# An antibody Fv against a Lactobacillaceae acetyltransferase

A lysine projected from a helix at the center of the site on this Lactobacillaceae acetyltransferase, within reach of both chains of the antibody Fv binder. All structures and outcomes described here were computed, not measured.

Target sequence: MKIISTRSLNSTIYQDSLKIRQKVFVQEQHVPNDLEIDEHENDCCYYVLYNEKLPLATARTYVTSDGGWHIQRVAVLQPYRQQGYARQVLKYIEQQALKQQIPYLVLGAQDQAQGFYLKLGFKVNGPQYLDAGIKHHEMIKSLPK

Starting Fv: VH: DVQLKQSGPGLVQPSQSLSITCTVSGFSLTNYDVHWVRQSPGKGLEWLGVINPGGKTNYNAAFISRLTISKDNSKSQVFFKMNSLQANDTGIYYCGREYISVGMDYWGQGTSVTVSS VL: DIQMTQTTSSLSASLGDRVTISCRASQDINKFLNWYQQKPDGTVKLLIYYTSRLYSGVPSRFSGSGSGTDYSLTISNLEQEDIATYFCQQDLYLPYTFGGGTKLEIK

Predicted starting complex, target first:
């Protein structure tokens, strides 16, 4: 298993990330195409987990206004779920953030996924909100210097 | 060896239903998407729909009211059913496997369908 | 829906020639562009995926290029077995869509 990242929209890594996002968010979850590809595409770092050449899982990050990283688009292809691959991607992002002295990680979590992020050391940060009719909380993980 | 073998009727009466079975071997339906595409003289290749490993379907909006795709993982079979056929539905119907980031790398042999009275 | 346009519907060329088949998308497809070969007997094979990546077992005389909305397939050193119709296809957005095809004949 190998995780590779890119900031380049011309990289095959980005293209594999986008294909996983299309399979999971657009085709499976019915997110509209024009909402899945958004204004932040050029502002993100993209991460893909590979088994040899097969892309299985992805996430992206962008820098928040005060220098943290916002994690978005966490997805695992359906046949490979519940095998720890999302955790591997998130741990890798944390390791990269520590190396770059990033002060915190933040994400929007569906309430039903809260336990997963709590086990990774995230804490609930703010009130519940709705996104596409699903209850969410922002969750944050402060990183040591 | 990866194969997709298609069966089903070649001649269909107007307003009747078309049923095609795509029997796969060399891979598991729990790991790959299976797509359906048709080819007609007037419109070329048209994507009709897909069934994913978990059984979720997506259909071309032009066909959604009369198209059903289903599967039986234990039999390695994907089922295509389209209702209310008319003359412009005449063509060759294909099933095909999608390999992530690669496209449709294996296609069935095609089922020739003629809609006539 | 994304329209895929192959303006050349047929080509005639000699053995050993180099030909280029063009394909244009109605919007940016981020290089998610595949090329398929359909033989006269109806058999369909994947040649090129992701604009320029050669599928396993496909001869190296096939190559692809492009970006944004403009893409091409090049066949160098034409052989008799290359008699076929060639289709481009985008696979970024549903519904997946195909070009109208380019029929290649050998003189």
């Amino acid at each position: 298993m190998k995780i590779i990242s890119t900031r380049s929209l011309n990289s095959t890594i980005y293209q594999d990330s986008l294909k996983i996002r299309q399979k999971v968010f657009v085709q499976e979850q019915h997110v509209p195409n024009d909402l899945e590809i958004d204004e932040h595409e050029n502002d993100c770092c993209y991460y893909v987990l590979y088994n040899e050449k097969l892309p299985l899982a992805t996430a992206r990050t962008y820098v928040t206004s005060d220098g943290g990283w916002h994690i978005q688009r966490v997805a695992v292809l359906q046949p490979y779920r519940q095998q720890g691959y999302a955790r591997q991607v998130l741990k890798y992002i944390e390791q990269q953030a520590l190396k770059q002295q990033i002060p915190y990680l933040v994400l929007g979590a569906q309430d039903q996924a809260q336990g997963f992020y709590l086990k990774l050391g995230f804490k609930v940060n703010g009130p519940q909100y709705l996104d596409a009719g699903i209850k969410h909380h922002e969750m944050i993980k402060s990183l040591p210097k | 060896d990866v194969q997709l073998k298609q069966s089903g009727p070649g001649l269909v009466q107007p307003s009747q239903s078309l049923s095609i079975t795509c029997t796969v071997s060399g891979f598991s339906l729990t790991n790959y998407d299976v797509h359906w595409v048709r080819q007609s003289p007037g419109k070329g290749l048209e994507w009709l729909g897909v069934i994913n490993p978990g059984g979720k379907t997506n259909y071309n909006a032009a066909f959604i009211s009369r198209l059903t795709i289903s599967k039986d993982n234990s039999k390695s079979q994907v089922f295509f059913k389209m209702n209310s056929l008319q003359a412009n539905d005449t063509g060759i119907y294909y099933c095909g496997r999608e390999y992530i980031s690669v496209g449709m790398d294996y296609w069935g042999q095609g089922t020739s369908v003629t809609v006539s009275s | 829906d994304i329209q895929m346009t192959q303006t050349t519907s047929s080509l005639s060329a000699s053995l050993g020639d180099r030909v280029t088949i063009s394909c244009r998308a109605s919007q940016d497809i981020n290089k998610f562009l595949n090329w398929y070969q359909q033989k006269p007997d109806g058999t369909v094979k994947l040649l090129i995926y992701y604009t320029s990546r050669l599928y396993s077992g496909v001869p190296s005389r096939f190559s692809g290029s492009g970006s944004g909305t403009d893409y091409s397939l090049t066949i160098s050193n034409l052989e008799q077995e290359d008699i076929a119709t060639y289709f481009c296809q985008q696979d970024l957005y549903l519904p997946y869509t195909f070009g109208g095809g380019t029929k290649l004949e050998i003189k």

Numbering is sequential along each chain. Binder residues are marked heavy-chain or light-chain, and each trial was made from, and compared with, the best design so far.

## The central lysine and CDR-H2

In trial 1, the predicted status of light-chain D91Y was sharply diminished affinity. The CDR-L3 aspartate had formed a salt bridge and a backbone hydrogen bond with the central lysine, target K19, whereas the variant had no reliable pose. Tyrosine probably failed to satisfy that charge and may have crowded the site.

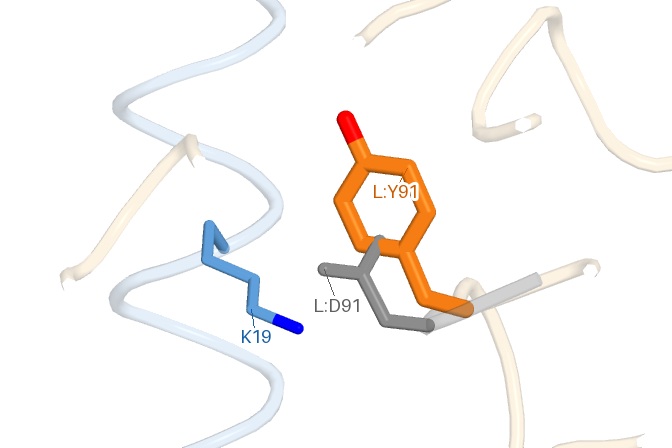
Light-chain D91Y beside target K19, with the old side chain gray, the new one orange and the target blue. Each close-up shows one of several predicted models, with close polar atoms joined by dashes; the text counts only contacts that most of the models share.

Introducing heavy-chain N58R in trial 2 increased predicted affinity, and the mutation was carried forward. The CDR-H2 asparagine had hydrogen-bonded to the backbone of target Q27; arginine only grazed target Q27, E28 and H30. The pose shifted, adding heavy-chain contacts with target L54, Q78 and Y80 while CDR-L3 lost packing on target L18, N33 and I37. The benefit may have come from this repositioning.

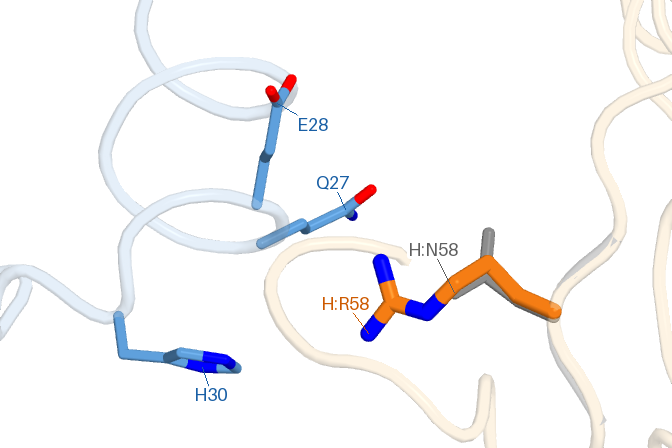
Heavy-chain N58R near target Q27, E28 and H30, with the old binder laid onto the new pose.

Following heavy-chain N52F and light-chain F32L in trial 3, the binder was predicted to bind far more weakly. The asparagine had hydrogen-bonded to target Q78, and the CDR-L1 phenylalanine had rested against target L18 and Q22. No dependable pose emerged, and the loss of a polar group could not be separated from the loss of an aromatic face.

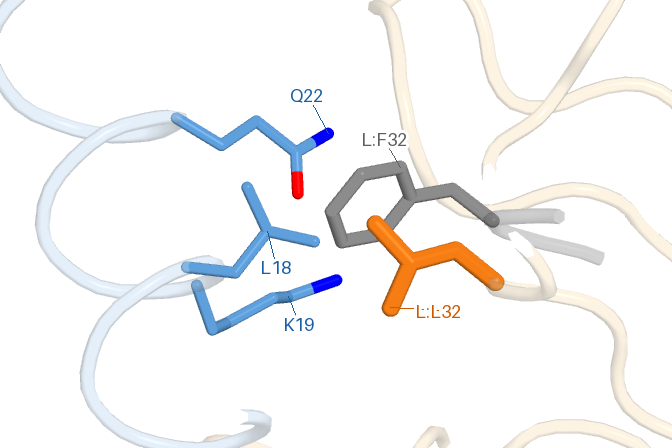
Light-chain F32L with target L18, K19 and Q22.

In trial 4, the binder with heavy-chain G54F and E98Y was expected to bind much less avidly. The glycine had lain just beside target P79, and the CDR-H3 glutamate had formed a salt bridge with target K23. The variant could not be placed with confidence. Either added bulk by the loop or removal of the acid could have been responsible.

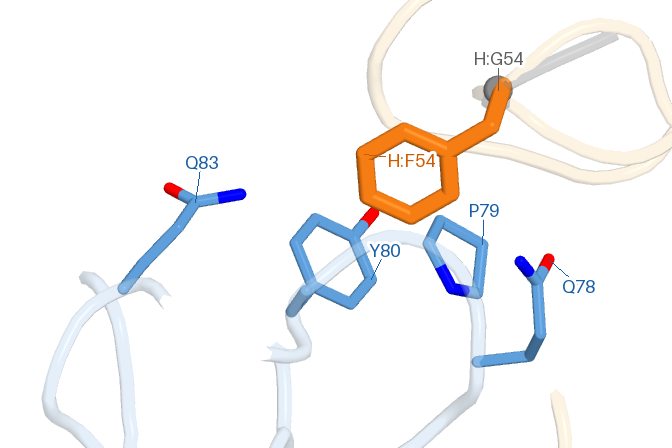
Heavy-chain G54F near target Q78, P79 and Y80, with the variant laid onto the earlier pose.

Heavy-chain N52W and R58N, in trial 5, seemed to hurt modelled binding. Tryptophan lay against target E28, giving up the asparagine's contacts with target Q78 and P79, and the restored asparagine at heavy-chain 58 found no stable partner. New hydrogen bonds to target P55, Q78 and Y80 evidently did not compensate. The reversal agreed with trial 2, although the tryptophan may also have contributed.

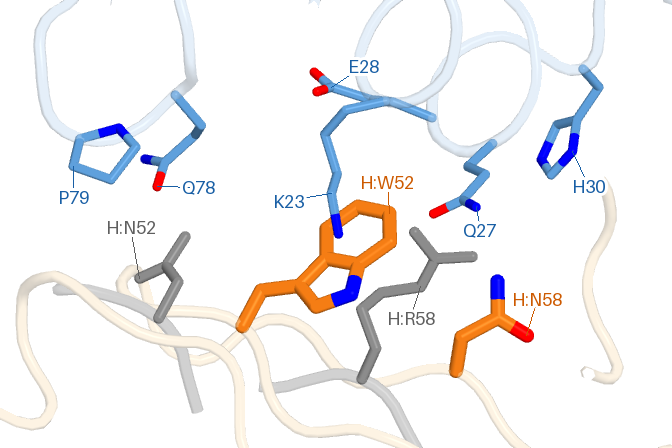
Heavy-chain N52W and R58N near target Q27, E28, Q78 and P79.

## The charged helix and its flanking loops

In trial 6, heavy-chain K56Q and S101N produced much looser predicted binding, with no trustworthy pose. The CDR-H2 lysine had only brushed target Q78, whereas the CDR-H3 serine had hydrogen-bonded to target D16 and fitted against K19. Asparagine may have been too large there, but the lost lysine charge remained another explanation.

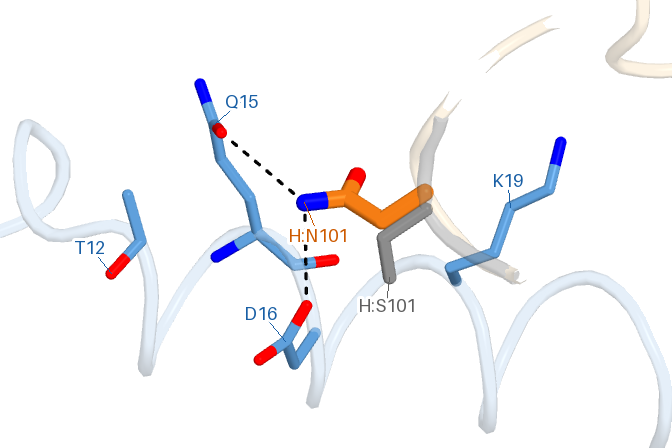
Heavy-chain S101N with target Q15, D16 and K19.

For heavy-chain D33E in trial 7, predicted affinity was roughly retained. Both acids formed a salt bridge from CDR-H1 to target K23, suggesting that the flexible lysine accommodated an extra methylene. Aspartate stayed in the design.

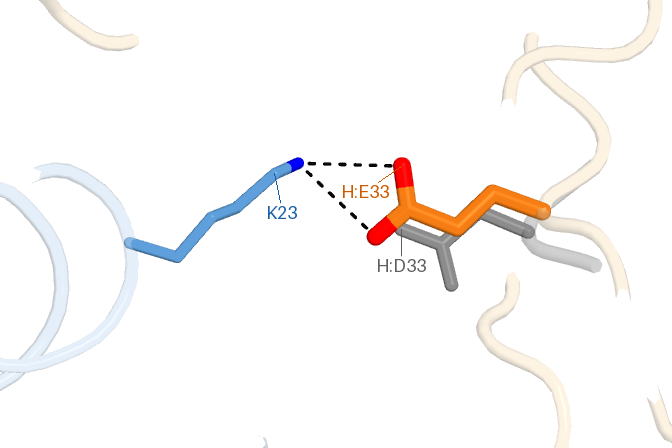
Heavy-chain D33E facing target K23.

Introducing heavy-chain P53A and light-chain Y49W in trial 8 greatly decreased computed affinity. Alanine kept the proline's packing on target P79. The framework tyrosine had scarcely reached target Q15, while tryptophan pressed against target K19, and heavy-chain S101 lost its packing on target D16. These modest changes did not explain so large a drop; a looser CDR-H2 or crowding near the lysine was possible.

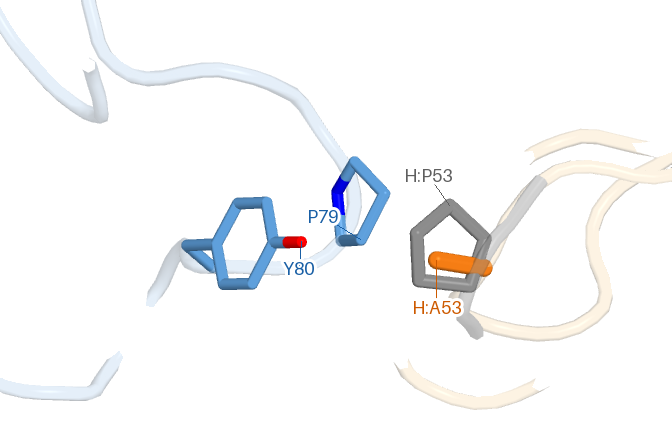
Heavy-chain P53A beside target P79 and Y80.

Following heavy-chain G54A and light-chain N30R in trial 9, the binder was predicted to bind more strongly, and both were kept. Alanine packed on target Q78, where glycine had merely skimmed P79. The CDR-L1 arginine lay against target I37, which asparagine had hardly reached. The pose shifted again: heavy-chain R58 engaged the target V26 backbone and H30, while the contacts with target Q78 and Y80 from heavy-chain N52 and T30 were lost. Neither mutation could be credited alone.

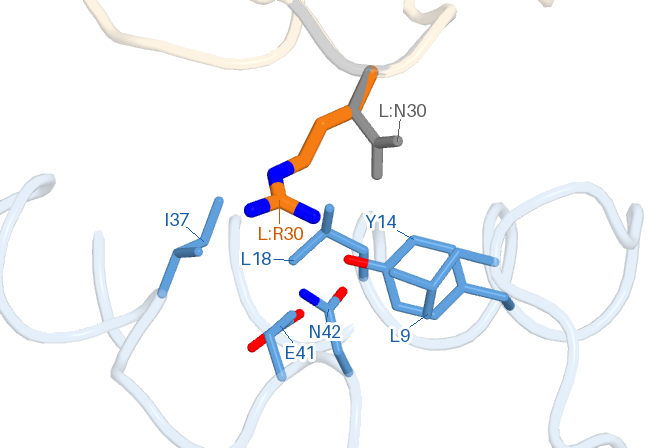
Light-chain N30R near target Y14, L18 and I37, with the old binder laid onto the new pose.

In trial 10, the binder with heavy-chain D33E and light-chain K31N was expected to bind less avidly. Glutamate again paired with target K23, but asparagine lost the lysine's faint contact with target N10 and Q15. Hydrogen bonds from light-chain Y50 to target Q15 and light-chain Y96 to target Q27 also disappeared, though heavy-chain S101 gained one to Q15. Trial 7 pointed toward light-chain K31N as the cause, but had used an earlier design.

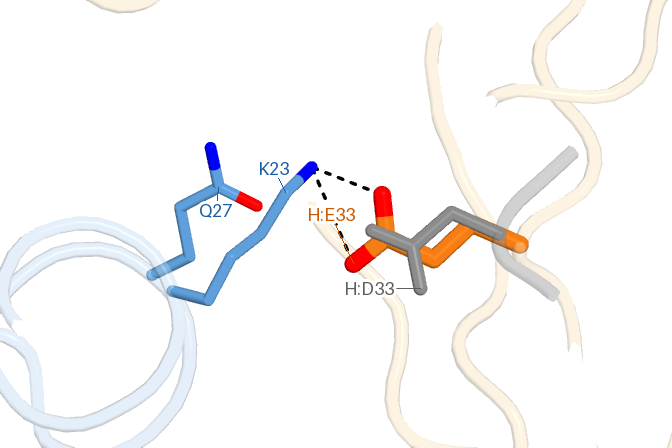
Heavy-chain D33E with target K23 and Q27.

Heavy-chain Y99Q, in trial 11, appeared to help modelled binding and was carried forward. The CDR-H3 tyrosine had packed on target L54, whereas glutamine made no lasting contact. A hydrogen bond with target Q15 passed from light-chain Y50 to heavy-chain S101. The contacts did not clearly explain the gain, but the ring was evidently dispensable.

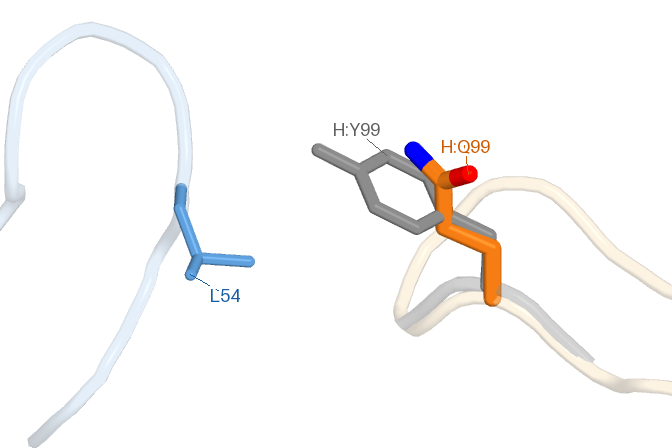
Heavy-chain Y99Q near target L54.

## The light-chain side of the interface

In trial 12, heavy-chain T30S and light-chain Y93N produced far looser predicted binding. Serine, like threonine, stayed at the fringe of target P79. The CDR-L3 tyrosine had covered target N33 and I37; asparagine hydrogen-bonded to N33 but left I37, and neighboring light-chain L92 lost target L18. Reduced hydrophobic packing was the likelier cause, although the mutations were not tested separately.

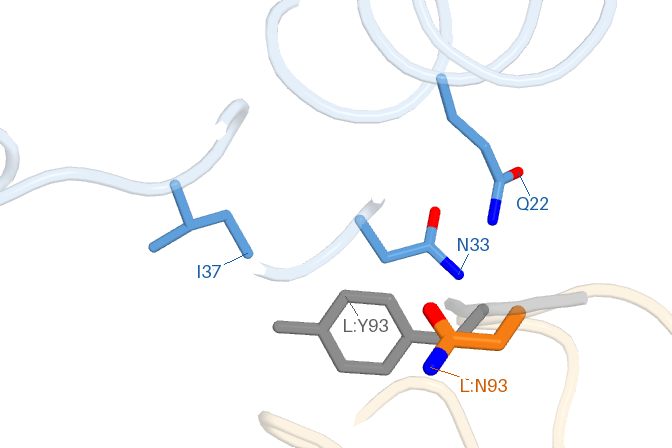
Light-chain Y93N with target Q22, N33 and I37.

With light-chain L92T in trial 13, predicted affinity diminished. Leucine had packed on target L18 and made a backbone hydrogen bond to Q22; threonine made one to target Q27 instead. The pose moved, and heavy-chain R58 lost target V26 and H30 as other CDR-H2 contacts rearranged around target Q78 and P79. The shorter, polar side chain probably anchored CDR-L3 less well.

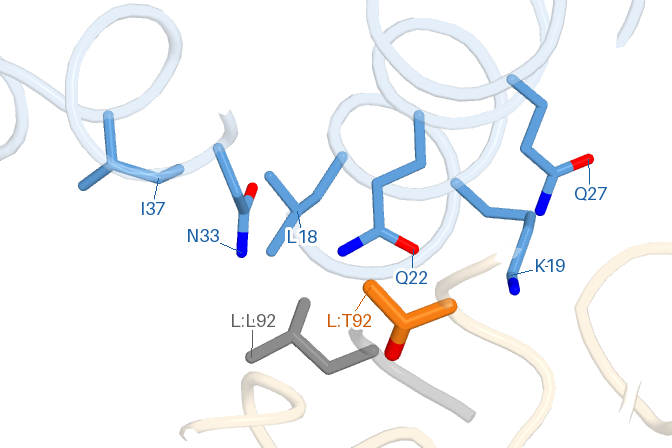
Light-chain L92T with target L18, Q22 and Q27.

Introducing light-chain Y50G and R53K in trial 14 increased predicted affinity, and both CDR-L2 mutations were kept. Glycine gave up most of the tyrosine's contact with target Q15, and lysine packed on target T12 as arginine had. The heavy-chain S101 bond to target Q15 and the light-chain R30 packing on target I37 were lost. Nothing in these contacts accounted for the improvement, though removing the ring may have eased crowding.

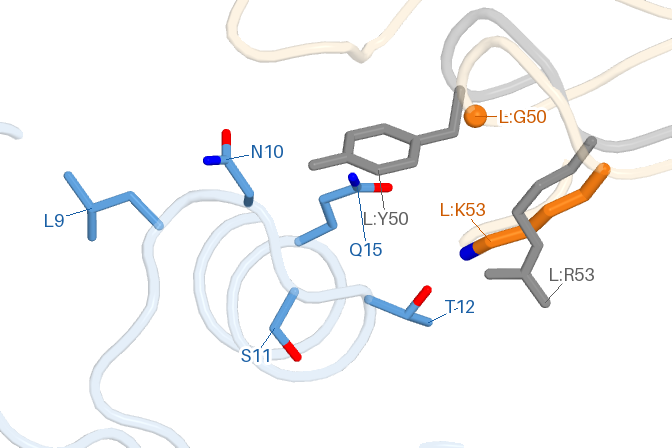
Light-chain Y50G and R53K near target T12 and Q15.

## The whole interface

The design from trial 14 was the best overall, with a confidently modelled interface and much stronger predicted binding than the start. It carried heavy-chain G54A, N58R and Y99Q with light-chain N30R, Y50G and R53K.

Final Fv: VH: DVQLKQSGPGLVQPSQSLSITCTVSGFSLTNYDVHWVRQSPGKGLEWLGVINPAGKTRYNAAFISRLTISKDNSKSQVFFKMNSLQANDTGIYYCGREQISVGMDYWGQGTSVTVSS VL: DIQMTQTTSSLSASLGDRVTISCRASQDIRKFLNWYQQKPDGTVKLLIYGTSKLYSGVPSRFSGSGSGTDYSLTISNLEQEDIATYFCQQDLYLPYTFGGGTKLEIK

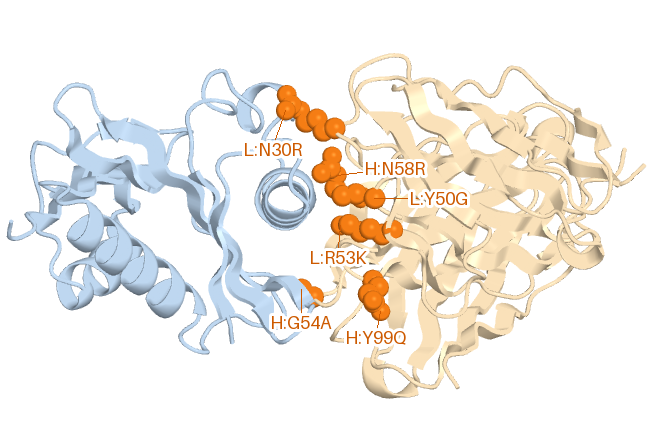
The final complex, with the target pale blue, the binder pale orange and the changed side chains as orange spheres.

The predictions favored acids around target K19 and K23: light-chain D91, heavy-chain E98, and aspartate or glutamate at heavy-chain 33. Beside them, heavy-chain I100 packed on both lysines and target P55 and L77, and the small heavy-chain S101 hydrogen-bonded to target D16. Target L18 and I37 appeared to want large hydrophobic or aromatic partners, supplied by light-chain F32, L92 and Y93.

At the edges, the favored design had arginine at heavy-chain 58 reaching the target V26 and Q27 backbone, arginine at light-chain 30 bonding to target Y14, and compact heavy-chain P53 and A54 against target P79 and Q78. Tyrosine was unnecessary at heavy-chain 99 and light-chain 50. The models argued against replacing the central acids with aromatics, making light-chain 92 or 93 small and polar, or adding large rings at heavy-chain 52 and 54, although most of these warnings came from paired mutations.